# Antibody Fv design against dihydrodipicolinate reductase

The target is an alphaproteobacterial protein annotated as dihydrodipicolinate reductase, and the sequence used may be a single domain of it. The binding site spans several strands and their connecting loops, with exposed tryptophans and aliphatic side chains beside charged and polar ones.

Target sequence: MLRSLAICGVLMLAALPARAEFATVQDRATFLDLVAGRTLSRPMVTLKVTPDGAISGQGALWQVTGAWTWREGYFCRDLNWGGDALGYDCQVVLARGDTIRFVAERGRGDQAEFKLR

Starting Fv: VH: DVQLQESGPSLVKPSQTLSLTCSVTGDSIDNNGWSWIRKFPGNRLEYMGYVLTFEFKGYNPSLKSRISITRDTSKNQYYLDLNSVTTEDTATYYCANFDGIYWGQGTLVTVSA VL: DIVLTQSPATLSVTPGNSVSLSCRASQSISTILHWYQQKSHESPRLLIKAASTLVSGIPSRFSGSGSGTDFTLSINSVETEDFGMYFCQQVFTPTLTFGGGTKLEIK

A model of the two together, with the target as the first chain:
């Protein structure tokens, strides 16, 4: 009876509100489950990330193209924007519900968040 | 309603770094792109640069070795740093959103020994 | 870089008359050109987007036209509050540039 009440209490706690924290995306398959077939959207920037390793989209008025690979827990990508190369970078990926976060320079740099649509 | 306000020094000595802050109220800076523009004596406008995200920035090539535009979402501010100023950098500096709809009032910065 | 050349540098006009201001781009920019007004002691104000789209709240006496390299801002029946500087801006490339400006002054 006491174990059942403790389990019931844990189940009540397990029904708590959705997690407020970002969780690190640790592998390619989990990453693709989040992004494939969806649009990554934020004000003035939209991106699509496809399983074939391509990136496409738009920043402001100019087209984004690029390529990505998953390496050692990082999203690594090359981007071109408006005809200019933006450089290579490997990023930590985190997710919370329909929000995905990228943190530049293997987690040491600036971050950007997108909604998954 | 969105409002922008420039802040920083009004007088900077040659060779120093000019650092300005734009404080944004009425919306999150994550909801827009952000620019710095300056007006010289003689009424010429110069587009200095902009930031959309950390990855998507553009700088005027004439300033590219000296300019940095950064953001701090937690303070709802974005910044201009212009290194190695000369008297030719004397101007009124404006912050604005990328689309040119919202502007600060402008701040006059004089570069003088 | 795309250079925008505005002419004339100064344009004197009697209120009630109409004027046209020219902006010429050093290469084709399609229609990706904006027009701004800046009065003395004020911040710039966007008038026209994408060569010809009037911005909400801007009086209908302002209009824009052109594509490619040649662009015109027209003001029908100039009013006293219209005097000041006018700048074109291109947003065709990620390196945004302004023209040199046209001063509109009372004749």
């Amino acid at each position: 009876m006491l174990r059942s009440l403790a389990i019931c209490g844990v189940l009540m706690l397990a029904a708590l509100p959705a997690r407020a924290e970002f969780a690190t995306v640790q592998d390619r398959a989990t990453f693709l489950d989040l992004v494939a077939g969806r649009t990554l959207s934020r004000p003035m920037v939209t991106l699509k990330v496809t399983p074939d390793g391509a990136i496409s989209g738009q920043g402001a008025l100019w087209q984004v193209t690029g390529a990505w690979t998953w390496r050692e827990g990082y999203f690594c990508r090359d981007l071109n924007w408006g005809g200019d190369a933006l450089g290579y970078d490997c990023q930590v990926v985190l997710a919370r519900g329909d929000t995905i976060r990228f943190v530049a320079e293997r987690g040491r740099g600036d971050q950007a968040e997108f909604k998954l649509r | 309603d969105v409002q922008l306000q420039e802040s920083g020094p009004s007088l900077v000595k040659p060779s120093q770094t000019l650092s300005l802050t734009c404080s944004v109220t009425g919306d999150s800076i994550d909801n827009n792109g952000w620019s710095w523009i300056r007006k010289f004596p003689g009424n010429r406008l110069e587009y200095m640069g902009y930031v959309l995200t950390f990855e998507f920035k553009g700088y005027n090539p004439s300033l590219k070795s000296r300019i940095s535009i950064t953001r701090d979402t937690s303070k709802n501010q974005y910044y201009l740093d212009l290194n190695s100023v000369t008297t030719e950098d004397t101007a009124t500096y404006y912050c604005a959103n990328f689309d040119g709809i919202y502007w600060g009032q402008g701040t006059l910065v004089t570069v003088s020994a | 870089d795309i250079v925008l050349t505005q002419s004339p540098a100064t344009l004197s006009v009697t209120p009630g008359n109409s004027v046209s201001l020219s902006c010429r781009a050093s290469q084709s920019i399609s229609t990706i050109l904006h027009w701004y007004q800046q009065k003395s002691h004020e911040s710039p104000r966007l008038l026209i987007k994408a060569a010809s789209t009037l911005v909400s709240g801007i009086p209908s006496r302002f209009s824009g036209s052109g594509s490619g390299t040649d662009f015109t801002l027209s003001i029908n029946s100039v009013e006293t509050e219209d005097f000041g500087m006018y700048f074109c801006q291109q947003v065709f490339t990620p390196t945004l540039t302004f023209g040199g400006g046209t001063k509109l002054e009372i004749k």

All structures here are generated by a model, and all binding effects are predicted from those interfaces, not measured. Binder residues carry H: (heavy chain) or L: (light chain), and target residues have no prefix. Numbering runs sequentially along each chain and follows no antibody scheme. Each round is compared with the parent sequence, the best design up to that point.

## CDR-H2

Round 1 tries H:L52M, and predicted binding is about the same. In this CDR-H2 position, leucine touches M44, G59, A60 and W81, and its backbone hydrogen-bonds to R42. Methionine gives up G59 and the hydrogen bond but still meets the other nonpolar partners, which may be all that is needed. The replacement is not kept.

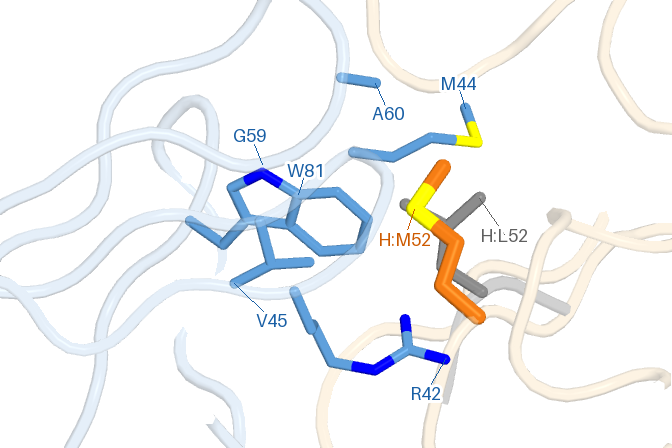
H:L52M near R42, M44, G59, A60 and W81, with the old side chain in gray, the new one in orange and target residues in blue. The close-ups each come from a single predicted structure, whose polar contacts are dashed; a bond that most other predictions lack is treated as absent in the text.

With H:F54Y in round 2, the modelled interaction hardly changes. Both rings lie against A104 and the D110–Q111–A112 stretch of strand. The tyrosine hydroxyl adds a hydrogen bond to Q91, perhaps only making up for the water both groups shed. The parent sequence stays.

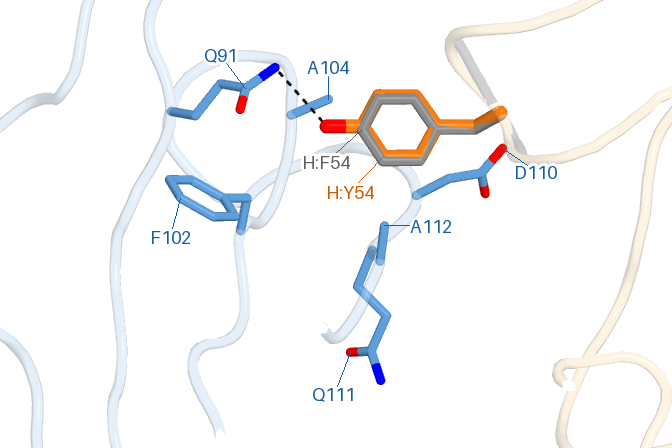
H:F54Y with Q91, A104, D110, Q111 and A112.

Round 3 makes H:F54L, and predicted binding is stronger. Leucine retains D110, Q111 and A112 but no longer reaches A104. Elsewhere, H:F56 picks up L79 and L:P94 picks up G82, though the latter also happens in the two neutral rounds. The local contacts do not explain the gain, which may come from the loop settling differently. H:L54 is carried forward.

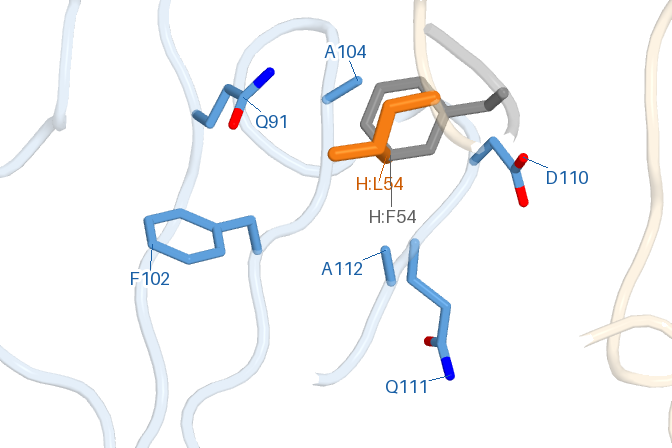
H:F54L beside A104, D110, Q111 and A112.

In round 4, H:L52M + H:F56I makes the modelled interaction much weaker. H:F56 lies in a hydrophobic patch of V45, V64, L79, W81 and L86, of which isoleucine reaches only W81. H:M52 keeps M44 and A60 but loses V45, G59 and W81, and H:Y50 comes away from W62. Since methionine was tolerated earlier, the missing ring is the likelier cause, but the pair does not isolate it. Both are discarded.

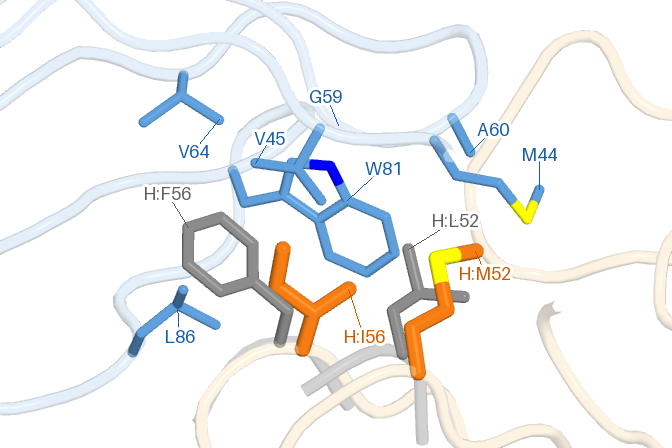
H:L52M + H:F56I among M44, V45, A60, V64, W81 and L86.

Round 5 tests H:F56L alone, with a negative predicted effect. Leucine holds V45 and W81 but falls short of V64, L79 and L86, and H:L52 also loses V45. Being hydrophobic seems insufficient here, as the patch appears to need the reach of a ring. Phenylalanine stays.

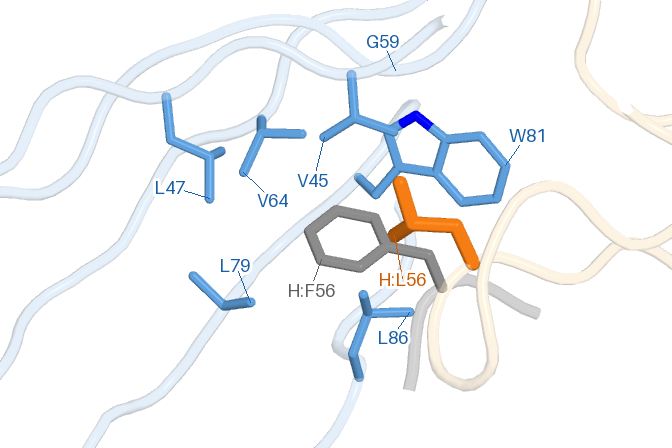
H:F56L facing V45, V64, L79, W81 and L86.

## CDR-H3 and neighbouring loops

Predicted binding is weaker for H:F98L in round 6. This CDR-H3 phenylalanine rests against M44, A60 and W62. Leucine only grazes M44 and A60 and misses the tryptophan, suggesting that the smaller side chain leaves this nonpolar surface poorly covered. It is not adopted.

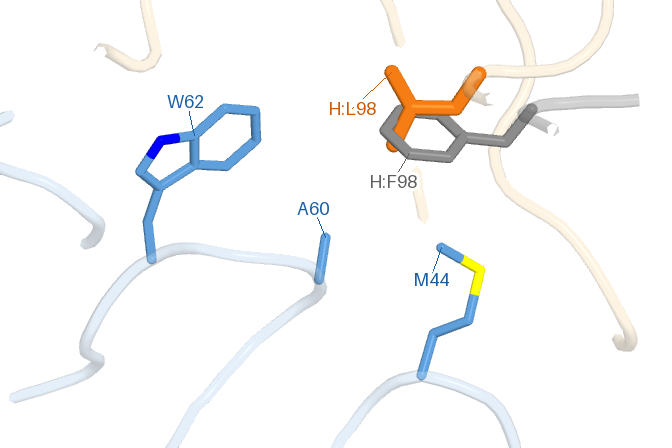
H:F98L with M44, A60 and W62.

Round 7 combines H:L54V + L:F92M, and the predicted effect is strongly negative. Valine touches D110 but not Q111 or A112. H:F56 also loses L79, and framework residue H:R71 loses a salt bridge with D110. In CDR-L3, methionine preserves the backbone hydrogen bond from L:92 to W62. The visible losses are thus in the heavy chain, where valine may be too short, although neither replacement is tested alone. Neither is kept.

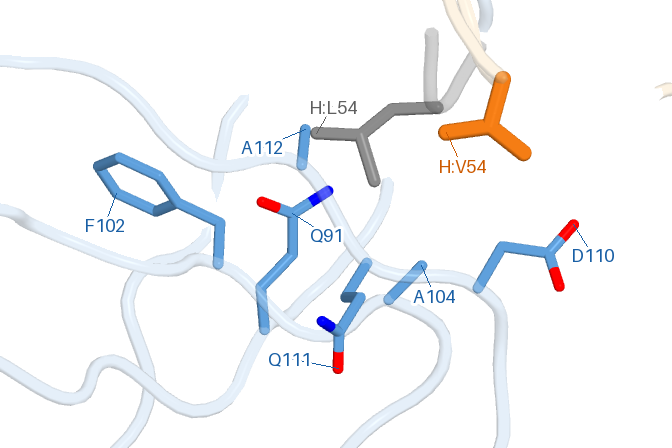
H:L54V next to D110, Q111 and A112.

H:F98E follows in round 8, and the modelled interaction gets far weaker. Glutamate abandons M44 and A60 and merely brushes L61 and W62. H:D30 loses its backbone hydrogen bond to R42, and new light-chain contacts with W81 and D84 do not compensate. A charge beside nonpolar surface probably adds a penalty to the loss of the ring, which would explain a larger drop than with leucine. H:F98 remains.

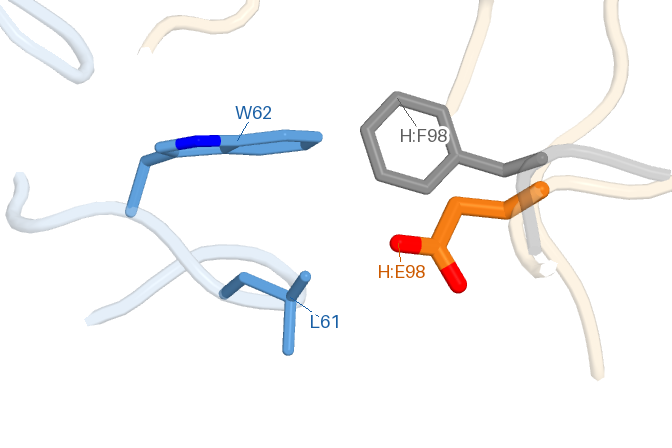
H:F98E near L61 and W62, with the old binder laid onto the new pose.

Round 9 introduces H:G33F in CDR-H1, and predicted binding is weaker. Glycine scarcely meets M44, whereas phenylalanine contacts M44, A60 and W81. However, H:L52 loses M44, V45 and A60 at the same time. The ring apparently competes for surface that is already occupied, so glycine is retained.

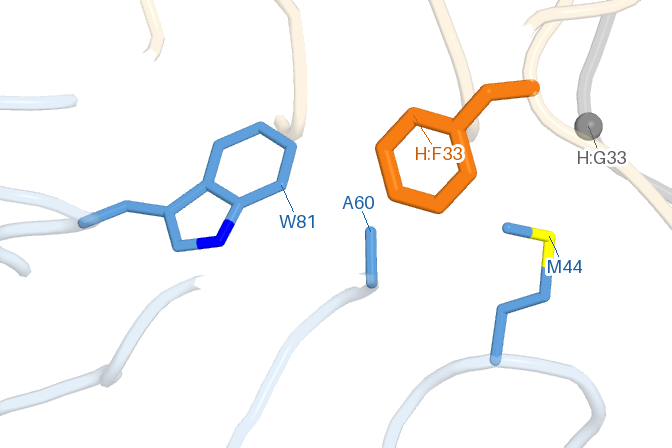
H:G33F against M44, A60 and W81.

For H:K57R + L:T93N in round 10, the predicted effect is roughly neutral. Lysine in CDR-H2 skims W81, and arginine skims both W81 and L86. In CDR-L3, threonine and asparagine each have only marginal contact with W62. Conservative changes at the rim plausibly have little to act on, and the parent sequence is unchanged.

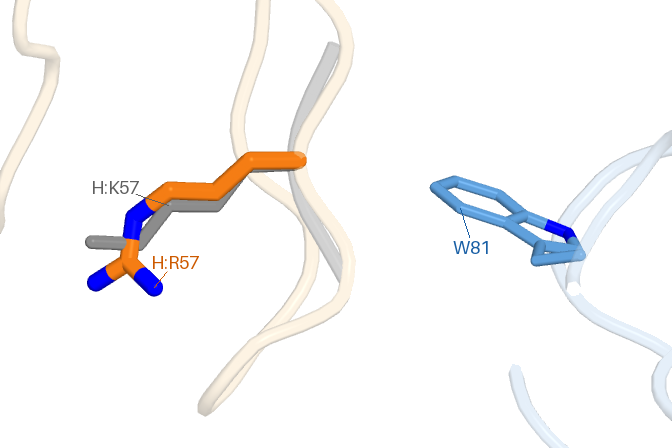
H:K57R beside W81.

## CDR-H2 and the L86 loop

Round 11 pairs H:L52I + H:E55P, and the modelled interaction gets stronger. Isoleucine keeps M44 and W81 while releasing V45, G59 and A60. H:E55 forms a salt bridge with R77 and a hydrogen bond to Q91, but also sits near the like charge of D89. Proline trades all of this for a nonpolar contact with L86.

Around them, H:L54 gains A104, H:F56 exchanges L79 for G59, H:F98 gains L61, and the H:R71 salt bridge with D110 disappears. Relief of charge repulsion, a stiffer loop or a better fit of isoleucine could each contribute, and their shares cannot be separated. Both replacements enter the parent sequence.

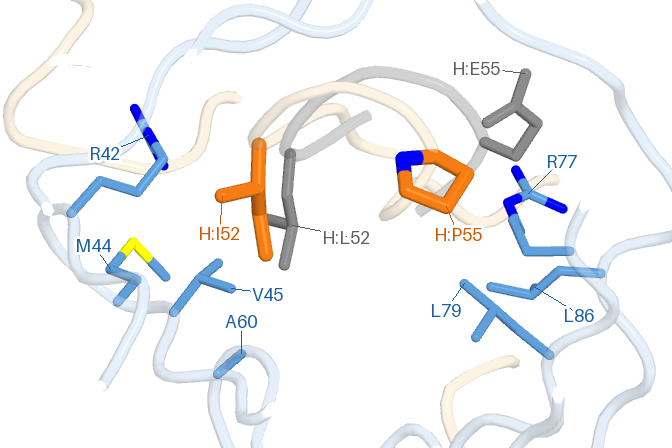
H:L52I + H:E55P with M44, V45, A60, R77 and L86.

Round 12 repeats H:F56L on this parent sequence, and predicted binding is again weaker. Leucine keeps V45, G59 and W81 but cannot span to V64 and L86. The preference for a ring therefore holds in the altered loop, and the replacement is dropped.

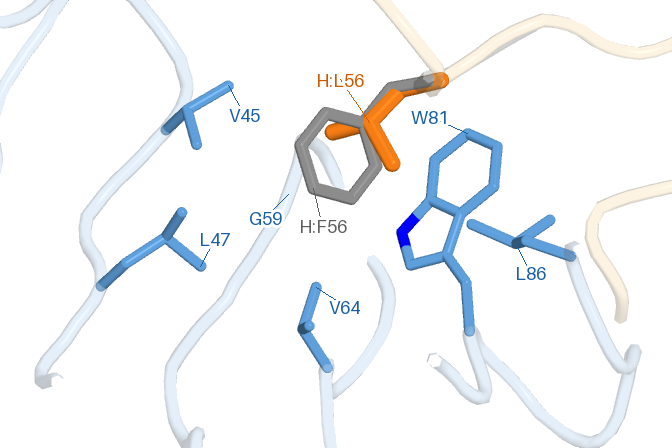
H:F56L among V45, G59, V64, W81 and L86.

The predicted effect of H:F56Y in round 13 is negative. Tyrosine retains V45, V64, W81 and L86, losing G59, while H:L54 loses Q111. Its hydroxyl gains no hydrogen bond and is probably unwelcome in such greasy surroundings. Together with the aliphatic variants, this suggests the position needs both size and nonpolar character. H:F56 stays.

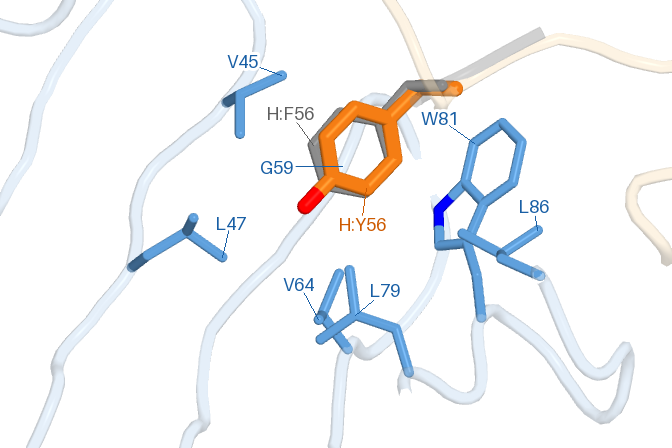
H:F56Y with V45, G59, V64, W81 and L86.

## CDR-H1, CDR-L3 and CDR-H2

In round 14, H:D30W leaves the modelled interaction about as strong as before. Tryptophan keeps this CDR-H1 position's backbone hydrogen bond to R42 and adds contact with R42, P43 and E113. H:T53 also gains a hydrogen bond to R42. The extra contact brings no clear benefit, possibly because this edge is polar and exposed, and aspartate is retained.

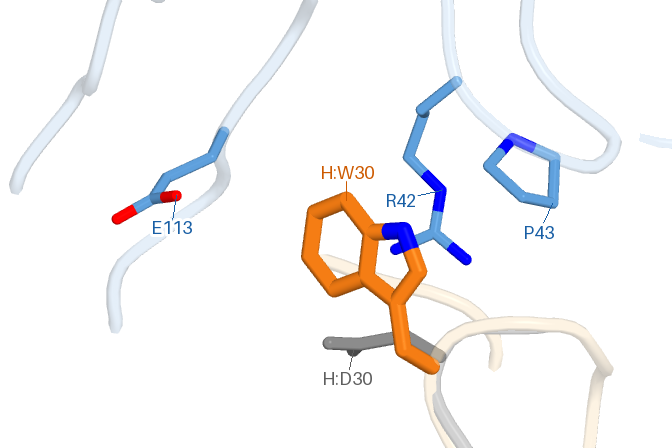
H:D30W alongside R42, P43 and E113.

Round 15 tries L:P94F, and predicted binding is weaker. The CDR-L3 proline nestles against W62, W81, G82 and D84, while phenylalanine keeps only W62 and D84. L:V91 loses its backbone hydrogen bond to W62, and H:F98 loses L61. The compact proline may both fit this corner and hold the loop in shape. It stays.

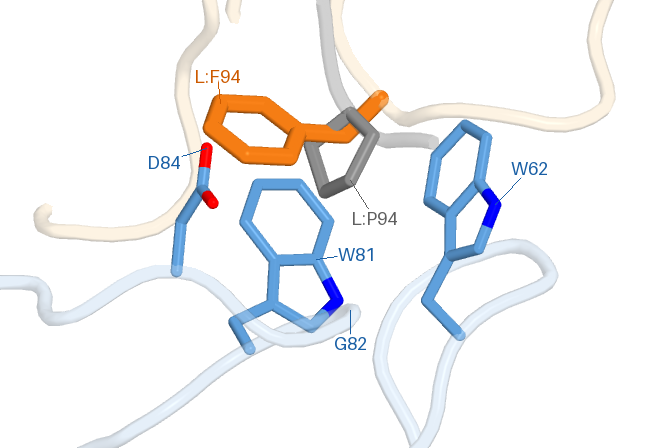
L:P94F near W62, W81, G82 and D84.

Round 16 makes H:L54F, and the predicted effect is positive. Both side chains touch A104 and Q111, with phenylalanine reaching D110 in place of A112, while H:F56 loses G59. These small shifts do not account for the gain. The result reverses the preference of round 3, so the better residue here may depend on its neighbours, now H:I52 and H:P55. The replacement is kept.

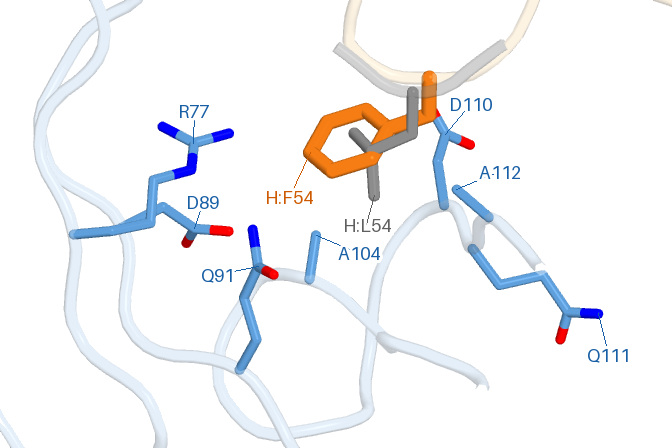
H:L54F with A104, D110, Q111 and A112.

## The resulting Fv

The best design is the one from round 16. With H:54 back to phenylalanine, it differs from the start only by H:L52I + H:E55P. Its predicted binding is much stronger than that of the starting Fv, and its interface is modelled with confidence.

Final Fv: VH: DVQLQESGPSLVKPSQTLSLTCSVTGDSIDNNGWSWIRKFPGNRLEYMGYVITFPFKGYNPSLKSRISITRDTSKNQYYLDLNSVTTEDTATYYCANFDGIYWGQGTLVTVSA VL: DIVLTQSPATLSVTPGNSVSLSCRASQSISTILHWYQQKSHESPRLLIKAASTLVSGIPSRFSGSGSGTDFTLSINSVETEDFGMYFCQQVFTPTLTFGGGTKLEIK

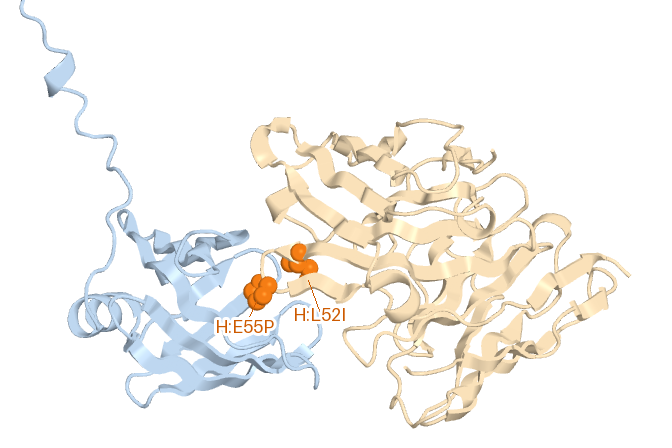
The whole final complex, with the target in pale blue, the binder in pale orange and side chains that differ from the start as orange spheres.

## What the target wants

The predictions favor close nonpolar coverage of W62, W81 and their surroundings. Phenylalanine is preferred at H:56, across V45, V64, W81 and L86, and at H:98, against M44, A60, L61 and W62. H:Y50 and L:P94 touch both tryptophans, and the backbones of L:V91 and L:F92 hydrogen-bond to W62.

In CDR-H2, the models favor isoleucine at H:52 together with proline at H:55, even at the price of a salt bridge. H:54 suits a sizeable hydrophobic residue, with phenylalanine ahead of leucine once that pair is present. The rim positions H:30, H:57 and L:93 tolerate the replacements tried, without predicted gain.

The predictions argue against smaller side chains at H:56 or H:98, a hydroxyl at H:56, a negative charge at H:98, and bulky rings at H:33 or L:94. The combination H:L54V + L:F92M is also disfavored. Extra contacts or hydrogen bonds do not by themselves strengthen predicted binding, especially when they displace a neighbour that already fits.